Nanobody variants against a MoaF-like domain protein

The target is a MoaF-like domain-containing protein from Pseudomonadota.

Target sequence: MNQIDLFPYAGRSFVVNYGGDLVFRNTYADDGTTVTAEFLQGPQKGARMTVPFKWTALEGGFHLLSWQEKDKSTVVHCDNFEAKTTRSFYTMMDGSFYVMSGTISE

Starting nanobody, numbered sequentially along the chain: EVQLVESGGGVVQPGRSLRLSCAASGFTISSSSMHWVRQAPGKGLEWIGNIGIDGLTYYNPSLKSLVTISRDDSTNTLYLQMNSLRAEDTAIYYCARGPSGFLGLSSGFLHYWGKGTLVTVSS

The two are predicted to dock like this:
Amino acid sequence: MNQIDLFPYAGRSFVVNYGGDLVFRNTYADDGTTVTAEFLQGPQKGARMTVPFKWTALEGGFHLLSWQEKDKSTVVHCDNFEAKTTRSFYTMMDGSFYVMSGTISE
Amino acid sequence: EVQLVESGGGVVQPGRSLRLSCAASGFTISSSSMHWVRQAPGKGLEWIGNIGIDGLTYYNPSLKSLVTISRDDSTNTLYLQMNSLRAEDTAIYYCARGPSGFLGLSSGFLHYWGKGTLVTVSS
């Protein structure tokens, strides 16, 4: 499938809060093709990565976003930017697996 | 049992270089993301960087020109090379083991820490 639609939140930036030190700024590029995640809390504050992502819209205002990190760890978000919720699924190359729920704000 | 033992700390003059070592036992060092973290007197923890299972390194942007992280899989040892040391680099330096990936940078997932080695940069 050719992705010709612009990601609806392209050019915007959001704070994703999973609790504790797991607080990130996710910035979506103007062309809707990459996301930059940056730690906002903890000793890792300021650490960031930029990766291409894929997305699809679902019913109810939800979007599935997915990407691979440089080491091939795989991330899936089920995000509702209007309801301000995320459920995030992280599979790491060492076999670690995390499912985290959080909030999204602007 | 997982153990991490840092060494190579001590008193060093400003402008000099220093290499710290972290000897790992109870696991194969290349099977985990390995991190360096420091704590200056009276300050919070500061992440220095990591080396992932793929051998790629990531650094705290404020330190990236001053430090190099490497590992020797044959000796199961992690290294931190620090150059052009300054008084502000005085700290306890810890190595830590955590999960791979960007999420693994979170201190909440670094469950295995060494006891640290003190570096004092002083005239």
């Amino acid at each position: 499938m050719n992705q010709i639609d612009l990601f609806p939140y392209a050019g915007r930036s959001f704070v994703v809060n999973y609790g504790g030190d797991l607080v990130f700024r996710n910035t979506y590029a103007d062309d809707g093709t990459t996301v930059t995640a940056e730690f906002l809390q903890g000793p890792q504050k300021g650490a960031r990565m930029t990766v291409p992502f894929k997305w699809t819209a679902l019913e109810g205002g939800f979007h599935l976003l997915s990407w691979q990190e440089k080491d091939k760890s795989t991330v899936v978000h089920c995000d509702n930017f209007e309801a301000k919720t995320t459920r995030s699924f992280y599979t790491m190359m060492d076999g670690s697996f995390y499912v985290m729920s959080g909030t999204i704000s602007e | 049992e997982v153990q991490l033992v840092e060494s190579g700390g001590g008193v060093v003059q400003p402008g000099r270089s220093l290499r710290l070592s972290c000897a790992a036992s109870g696991f194969t060092i290349s099977s985990s993301s390995m991190h360096w973290v420091r704590q200056a007197p009276g300050k919070g923890l500061e992440w220095i960087g990591n080396i992932g299972i793929d051998g790629l390194t990531y650094y705290n942007p404020s330190l990236k020109s001053l430090v190099t992280i490497s590992r020797d899989d044959s000796t199961n040892t992690l290294y931190l090379q620090m150059n052009s040391l300054r008084a502000e680099d005085t700290a306890i330096y810890y190595c830590a083991r955590g999960p791979s990936g960007f999420l693994g940078l979170s201190s909440g997932f670094l469950h295995y820490w060494g006891k640290g080695t003190l570096v004092t940069v002083s005239s």

All structures and binding outcomes here are computed, and none has been measured.

The first mutant swaps the binder's Tyr58 to Arg in CDR2, plus Gly98 to Arg and Leu103 to Asn in CDR3. Predicted binding is far weaker than for the start, which remains the working design. Leu103 normally lies against target Leu22, Tyr90, Met92, Tyr98 and Met100, a greasy patch that probably suits a polar amide poorly. The mutant cannot be placed reliably, though, and either arginine could contribute.

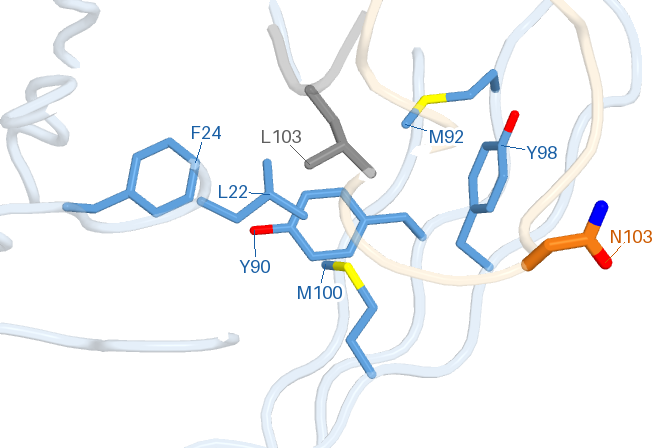
Leu103 to Asn, overlaid on the earlier pose, with the old side chain gray, the new one orange and target residues including Tyr90 and Met100 blue. In every panel, a dashed line is a polar contact in that particular model; a bond that most other predictions lack is treated as absent in the text.

Next come Pro99 to Gly, Ser100 to Phe and Leu103 to Phe, all in CDR3. This mutant ranks far lower, with no dependable bound structure. In the working design, Ser100 makes a backbone hydrogen bond to target Asp94. The added rings may crowd that area and the patch around position 103, while glycine may loosen the loop.

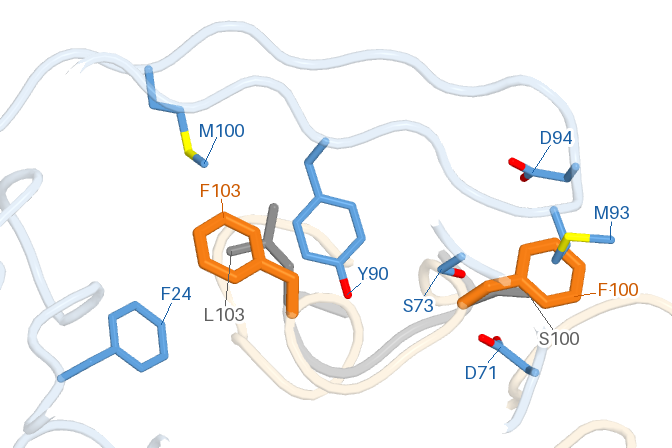
Leu103 to Phe and Ser100 to Phe, with target Tyr90, Met93 and Asp94.

Swapping Ile53 to Lys in CDR2, with Ser106 to Asp and Ser107 to Asp in CDR3, is predicted to be very damaging. Ile53 ordinarily touches target Met93, Ser106 touches target Phe39, and Ser107 hydrogen-bonds to target Asp21. The new contacts are uncertain, but carboxylates brought near Asp21 would plausibly be repelled.

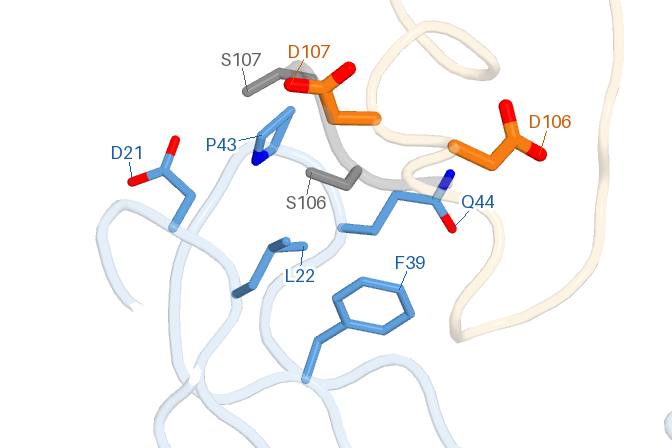
Ser106 to Asp and Ser107 to Asp, with target Asp21, Phe39 and Pro43.

Ser107 to Val with Gly108 to Ser is predicted to boost binding greatly, and this becomes the working design. Val107 gives up the serine's hydrogen bond to target Asp21 but keeps the contact with target Pro43 and the backbone bond to Gln44. Ser108 now bonds to Asp21 instead, and binder Ser100 gains hydrogen bonds to target Asp94. The pair may divide the work well, with a nonpolar group against the proline and a hydroxyl toward the acid, but neither swap is tested alone.

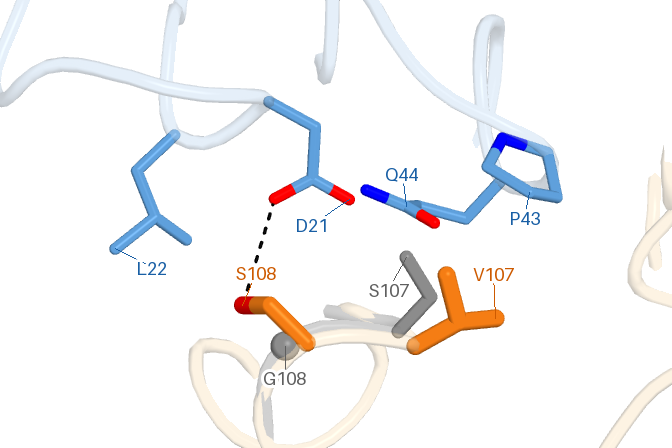
Ser107 to Val and Gly108 to Ser, with target Asp21, Pro43 and Gln44.

With Gly101 to Arg, Phe102 to Leu and Val107 to Thr in CDR3, predicted binding is much weaker, and no convincing complex emerges. Phe102 in the working design spreads across target Phe24, Ala37, Phe39, Ala47, Arg48 and Met49, with a backbone bond to Glu69. Leucine probably fills that space less well, and arginine may not fit where glycine sits.

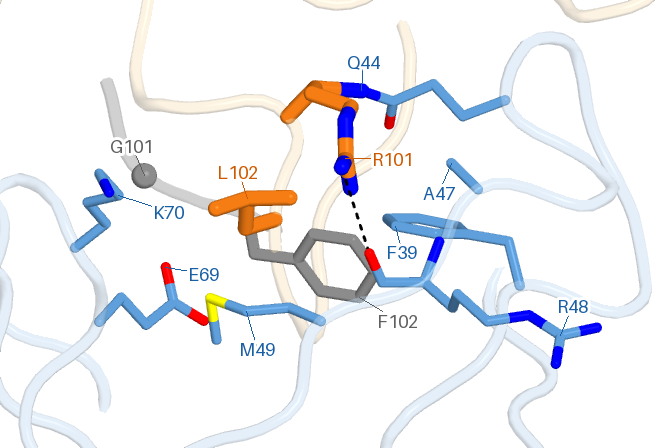
Phe102 to Leu and Gly101 to Arg, with target Phe39, Met49 and Glu69.

Leu56 to Phe in CDR2, combined with Phe102 to Ser and Leu105 to Asp in CDR3, is expected to reduce affinity sharply. Before the swaps, Leu56 rests against target Lys70, while Phe102 and Leu105 share target Phe39. The mutant's placement is unresolved, but a small hydroxyl and a charge are likely poor substitutes for the hydrophobic cover over that ring.

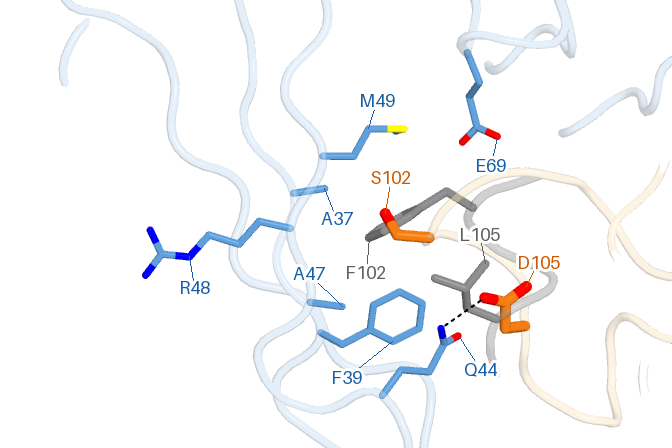
Phe102 to Ser and Leu105 to Asp, with target Ala37, Phe39 and Gln44.

Another mutant carries Phe102 to Tyr, Leu105 to Gly and Ser106 to Asp. It ranks far below the working design and has no trustworthy pose. Tyrosine keeps the ring but brings a hydroxyl into mostly nonpolar surroundings, and glycine removes a side chain from target Phe39. Ser106 hydrogen-bonds to target Asp21 in the working design, so aspartate could turn an attraction into a repulsion.

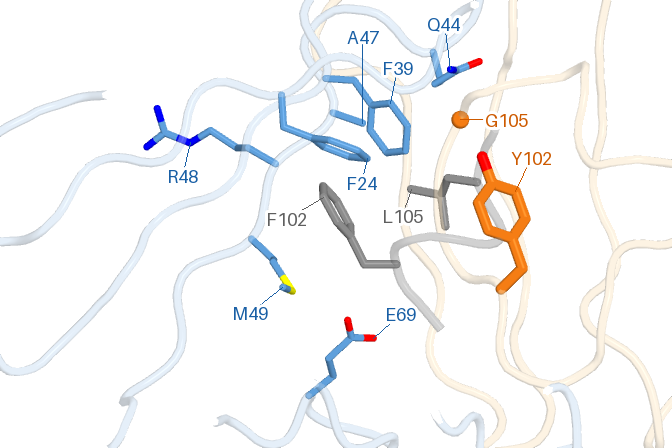
Phe102 to Tyr and Leu105 to Gly, overlaid on the earlier pose, with target Phe24, Phe39 and Gln44.

Tyr58 to Asp, Leu103 to Trp and Phe109 to Tyr are together predicted to diminish binding greatly. Locally the contacts look reasonable: Asp58 forms a salt bridge with target Lys70, Trp103 reaches target Tyr18 and Leu22 while leaving Tyr98, and Tyr109 in CDR3 stays against target Leu22 and Tyr98. Elsewhere, however, binder Ser100 loses a hydrogen bond to target Asp94, Ser106 leaves target Phe39, and Val107 loses its backbone bond to target Gln44. The added bulk may be shifting the loop.

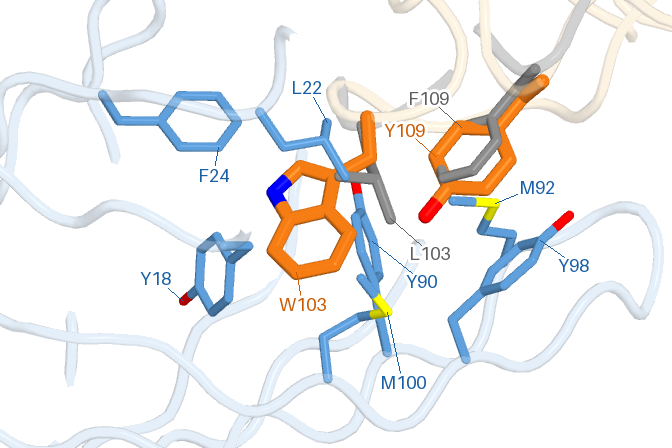
Leu103 to Trp and Phe109 to Tyr, with target Tyr18, Leu22, Tyr90 and Tyr98.

Predicted binding for Asp54 to Gly, Gly101 to Pro and Leu103 to Gln is far weaker. Asp54 in CDR2 normally contacts target Asp71, and Leu103 sits among target Phe24, Tyr90, Tyr98 and Met100. With no reliable structure to inspect, likely explanations are a polar glutamine in that patch and a proline restricting a backbone that may need glycine's freedom.

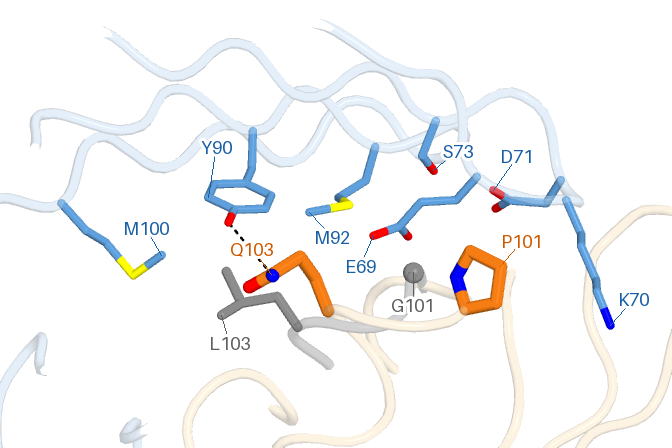
Leu103 to Gln and Gly101 to Pro, with target Asp71, Tyr90 and Met100.

Ser32 to Tyr in CDR1, along with Leu56 to Ser and Leu103 to Ile, is predicted to be advantageous, and all three swaps carry forward. Tyr32 only grazes target Asp94, and Ser56 touches target Lys70 more lightly than leucine does. Ile103 keeps an aliphatic group against target Tyr90 and Met100, though it no longer packs against Phe24 or Tyr98. These contacts do not explain the gain.

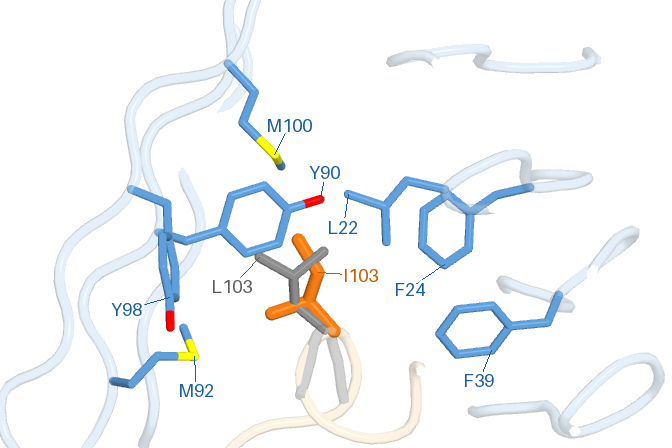
Leu103 to Ile, with target Phe24, Tyr90, Tyr98 and Met100.

On that background, Ser56 to Thr, Gly101 to Phe and Ser106 to Asp give a mutant that ranks far lower. Its binding geometry is unclear. Gly101 in the working design comes close enough to target Asp71 for a backbone hydrogen bond, which may leave no room for a ring. Asp106 again replaces a hydrogen-bond partner of target Asp21 with a like charge.

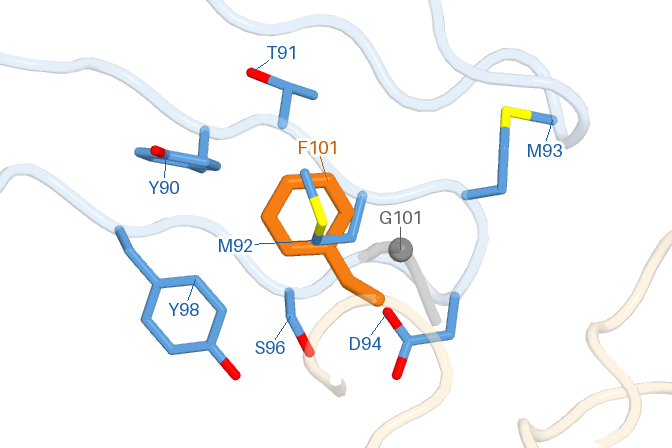
Gly101 to Phe, overlaid on the earlier pose, with target Tyr90, Met92 and Asp94.

The neighboring swaps Ser100 to Arg, Gly101 to Ala and Phe102 to His are expected to reduce affinity substantially. Ser100 otherwise hydrogen-bonds to target Asp94 and the backbone of Met93, a close fit that a long arginine may not reproduce despite its favorable charge. Histidine is also smaller and more polar than the phenylalanine it replaces. No firm pose is available to check either idea.

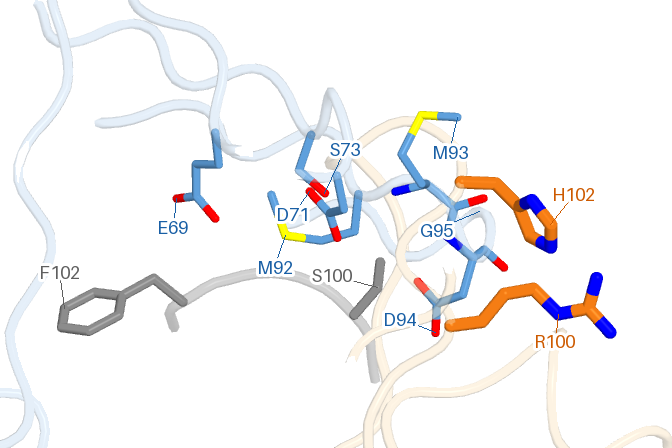
Phe102 to His and Ser100 to Arg, overlaid on the earlier pose, with target Glu69, Met93 and Asp94.

Combining Ile103 to Tyr, Ser106 to Gly and Val107 to Leu is predicted to be strongly damaging. Tyr103 keeps target Tyr90 but trades Met100 for Phe24, Met49, Trp67 and Val75. Gly106 loses the hydrogen bond to target Asp21 and most of the contact with Phe39. Leu107 stays on target Pro43, with its backbone bonding to Asp21 in place of Gln44, and binder Ser100 loses a bond to target Asp94. As with tryptophan, a large ring at 103 may reach new residues at the expense of the loop's fit.

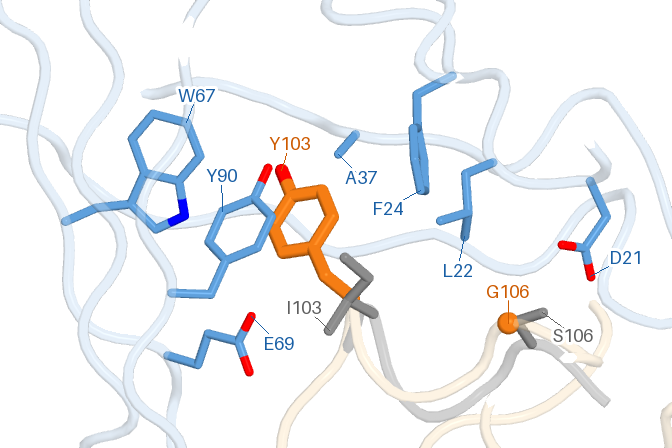
Ile103 to Tyr and Ser106 to Gly, with target Asp21, Phe24, Trp67 and Tyr90.

The next mutant has Tyr32 to Ser, Thr57 to Asp and Pro99 to Ala. Predicted binding is stronger, making it the working design. In CDR2, Asp57 forms a backbone hydrogen bond to target Lys70, which threonine only brushes, and binder Tyr58 settles against the same lysine. A negative charge nearby may help too. Ala99 makes only light contact, much like proline, and restoring Ser32 removes a marginal touch on target Asp94. The gain belongs to the set, and comes despite Ser100 losing its bond to the backbone of target Met93.

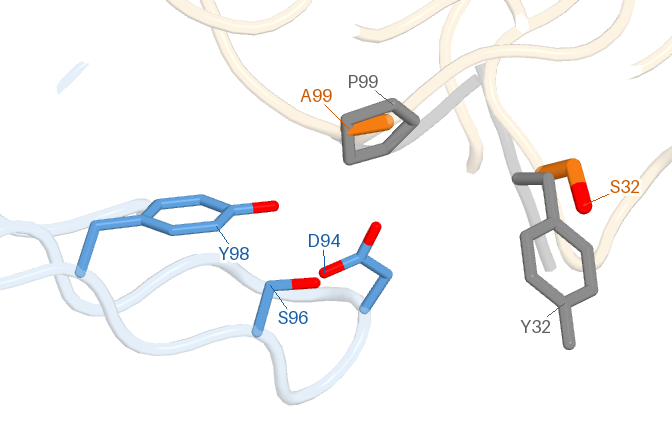
Pro99 to Ala and Tyr32 to Ser, with target Asp94, Ser96 and Tyr98.

Phe102 to Leu, Ser106 to Lys and Phe109 to Ser are predicted to diminish binding severely, leaving no well-defined complex. The swaps remove both the ring lying against target Phe24 and Phe39 and the one covering target Leu22 and Tyr98. Lysine could in principle pair with target Asp21, but any such benefit appears too small to compensate.

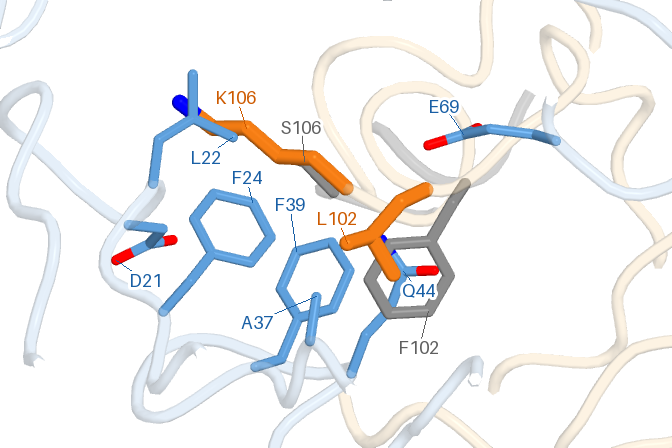
Phe102 to Leu and Ser106 to Lys, with target Asp21, Phe24 and Phe39.

Asp57 to Ile with Ser100 to Thr ranks far lower. Thr100 retains the contacts with target Asp94 and adds bonds to the target backbone there and at Met93, while binder Ile103 gains packing against target Leu22 and Met92. Ile57, however, has no lasting contact, and both its backbone bond to target Lys70 and the packing by binder Tyr58 disappear. Losing Lys70 is the more visible explanation, though a cost from threonine's extra methyl cannot be excluded.

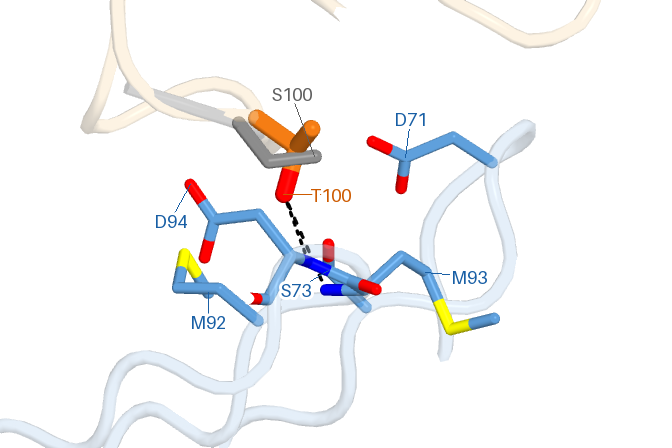
Ser100 to Thr, with target Met92, Met93 and Asp94.

For Ile53 to Asp, Ser56 to Gln and Ser106 to Leu, predicted binding is weaker, so the working design stands. Position 53 gives up packing against target Met93, and binder Asp53 and Asp54 both end up near target Asp71, where repulsion is likely. Gln56 still touches target Lys70, but binder Asp57 and Tyr58 let go of it. Leu106 lies against target Asp21, Leu22 and Phe39 without the serine's hydrogen bond, and binder Phe109 loses its contact with Leu22.

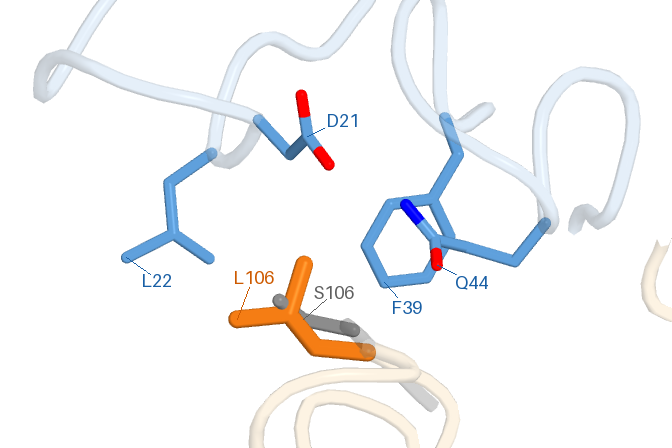
Ser106 to Leu, with target Asp21, Leu22 and Phe39.

The best design overall carries Leu56 to Ser, Thr57 to Asp, Pro99 to Ala, Leu103 to Ile, Ser107 to Val and Gly108 to Ser. It ranks far higher than the start, and its interface is predicted with confidence.

Final sequence: EVQLVESGGGVVQPGRSLRLSCAASGFTISSSSMHWVRQAPGKGLEWIGNIGIDGSDYYNPSLKSLVTISRDDSTNTLYLQMNSLRAEDTAIYYCARGASGFIGLSVSFLHYWGKGTLVTVSS

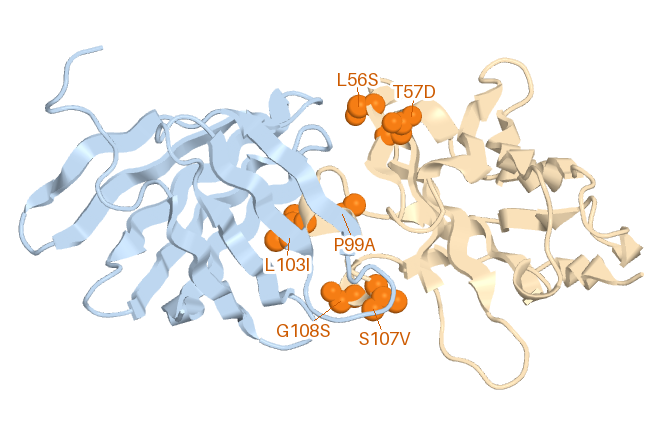
The whole final complex, with the target pale blue, the binder pale orange and side chains that differ from the start as orange spheres.

The predictions favor a binder whose CDR3 covers the target's hydrophobic strands with closely fitted side chains. That means phenylalanine at 102, isoleucine or leucine at 103 against target Tyr90 and Met100, Leu105 on target Phe39, and Phe109 on target Leu22 and Tyr98. Around these they favor small residues: Ser100 beside target Asp94, glycine at 101, Ser106 bonding to target Asp21, and Val107 on target Pro43, paired with Ser108. CDR2 supports the loop with Ile53 on target Met93 and with Ser56, Asp57 and Tyr58 around target Lys70, while framework Leu45 and Trp47 also hold target Pro43.

The predictions disfavor replacing binder Gly101 or Phe102, putting polar or aromatic residues at 103, adding acids near target Asp21 or Asp71, and giving up the contacts with target Lys70. Because every mutant combines swaps, these preferences are patterns across the series, and the effect of any single swap remains an inference.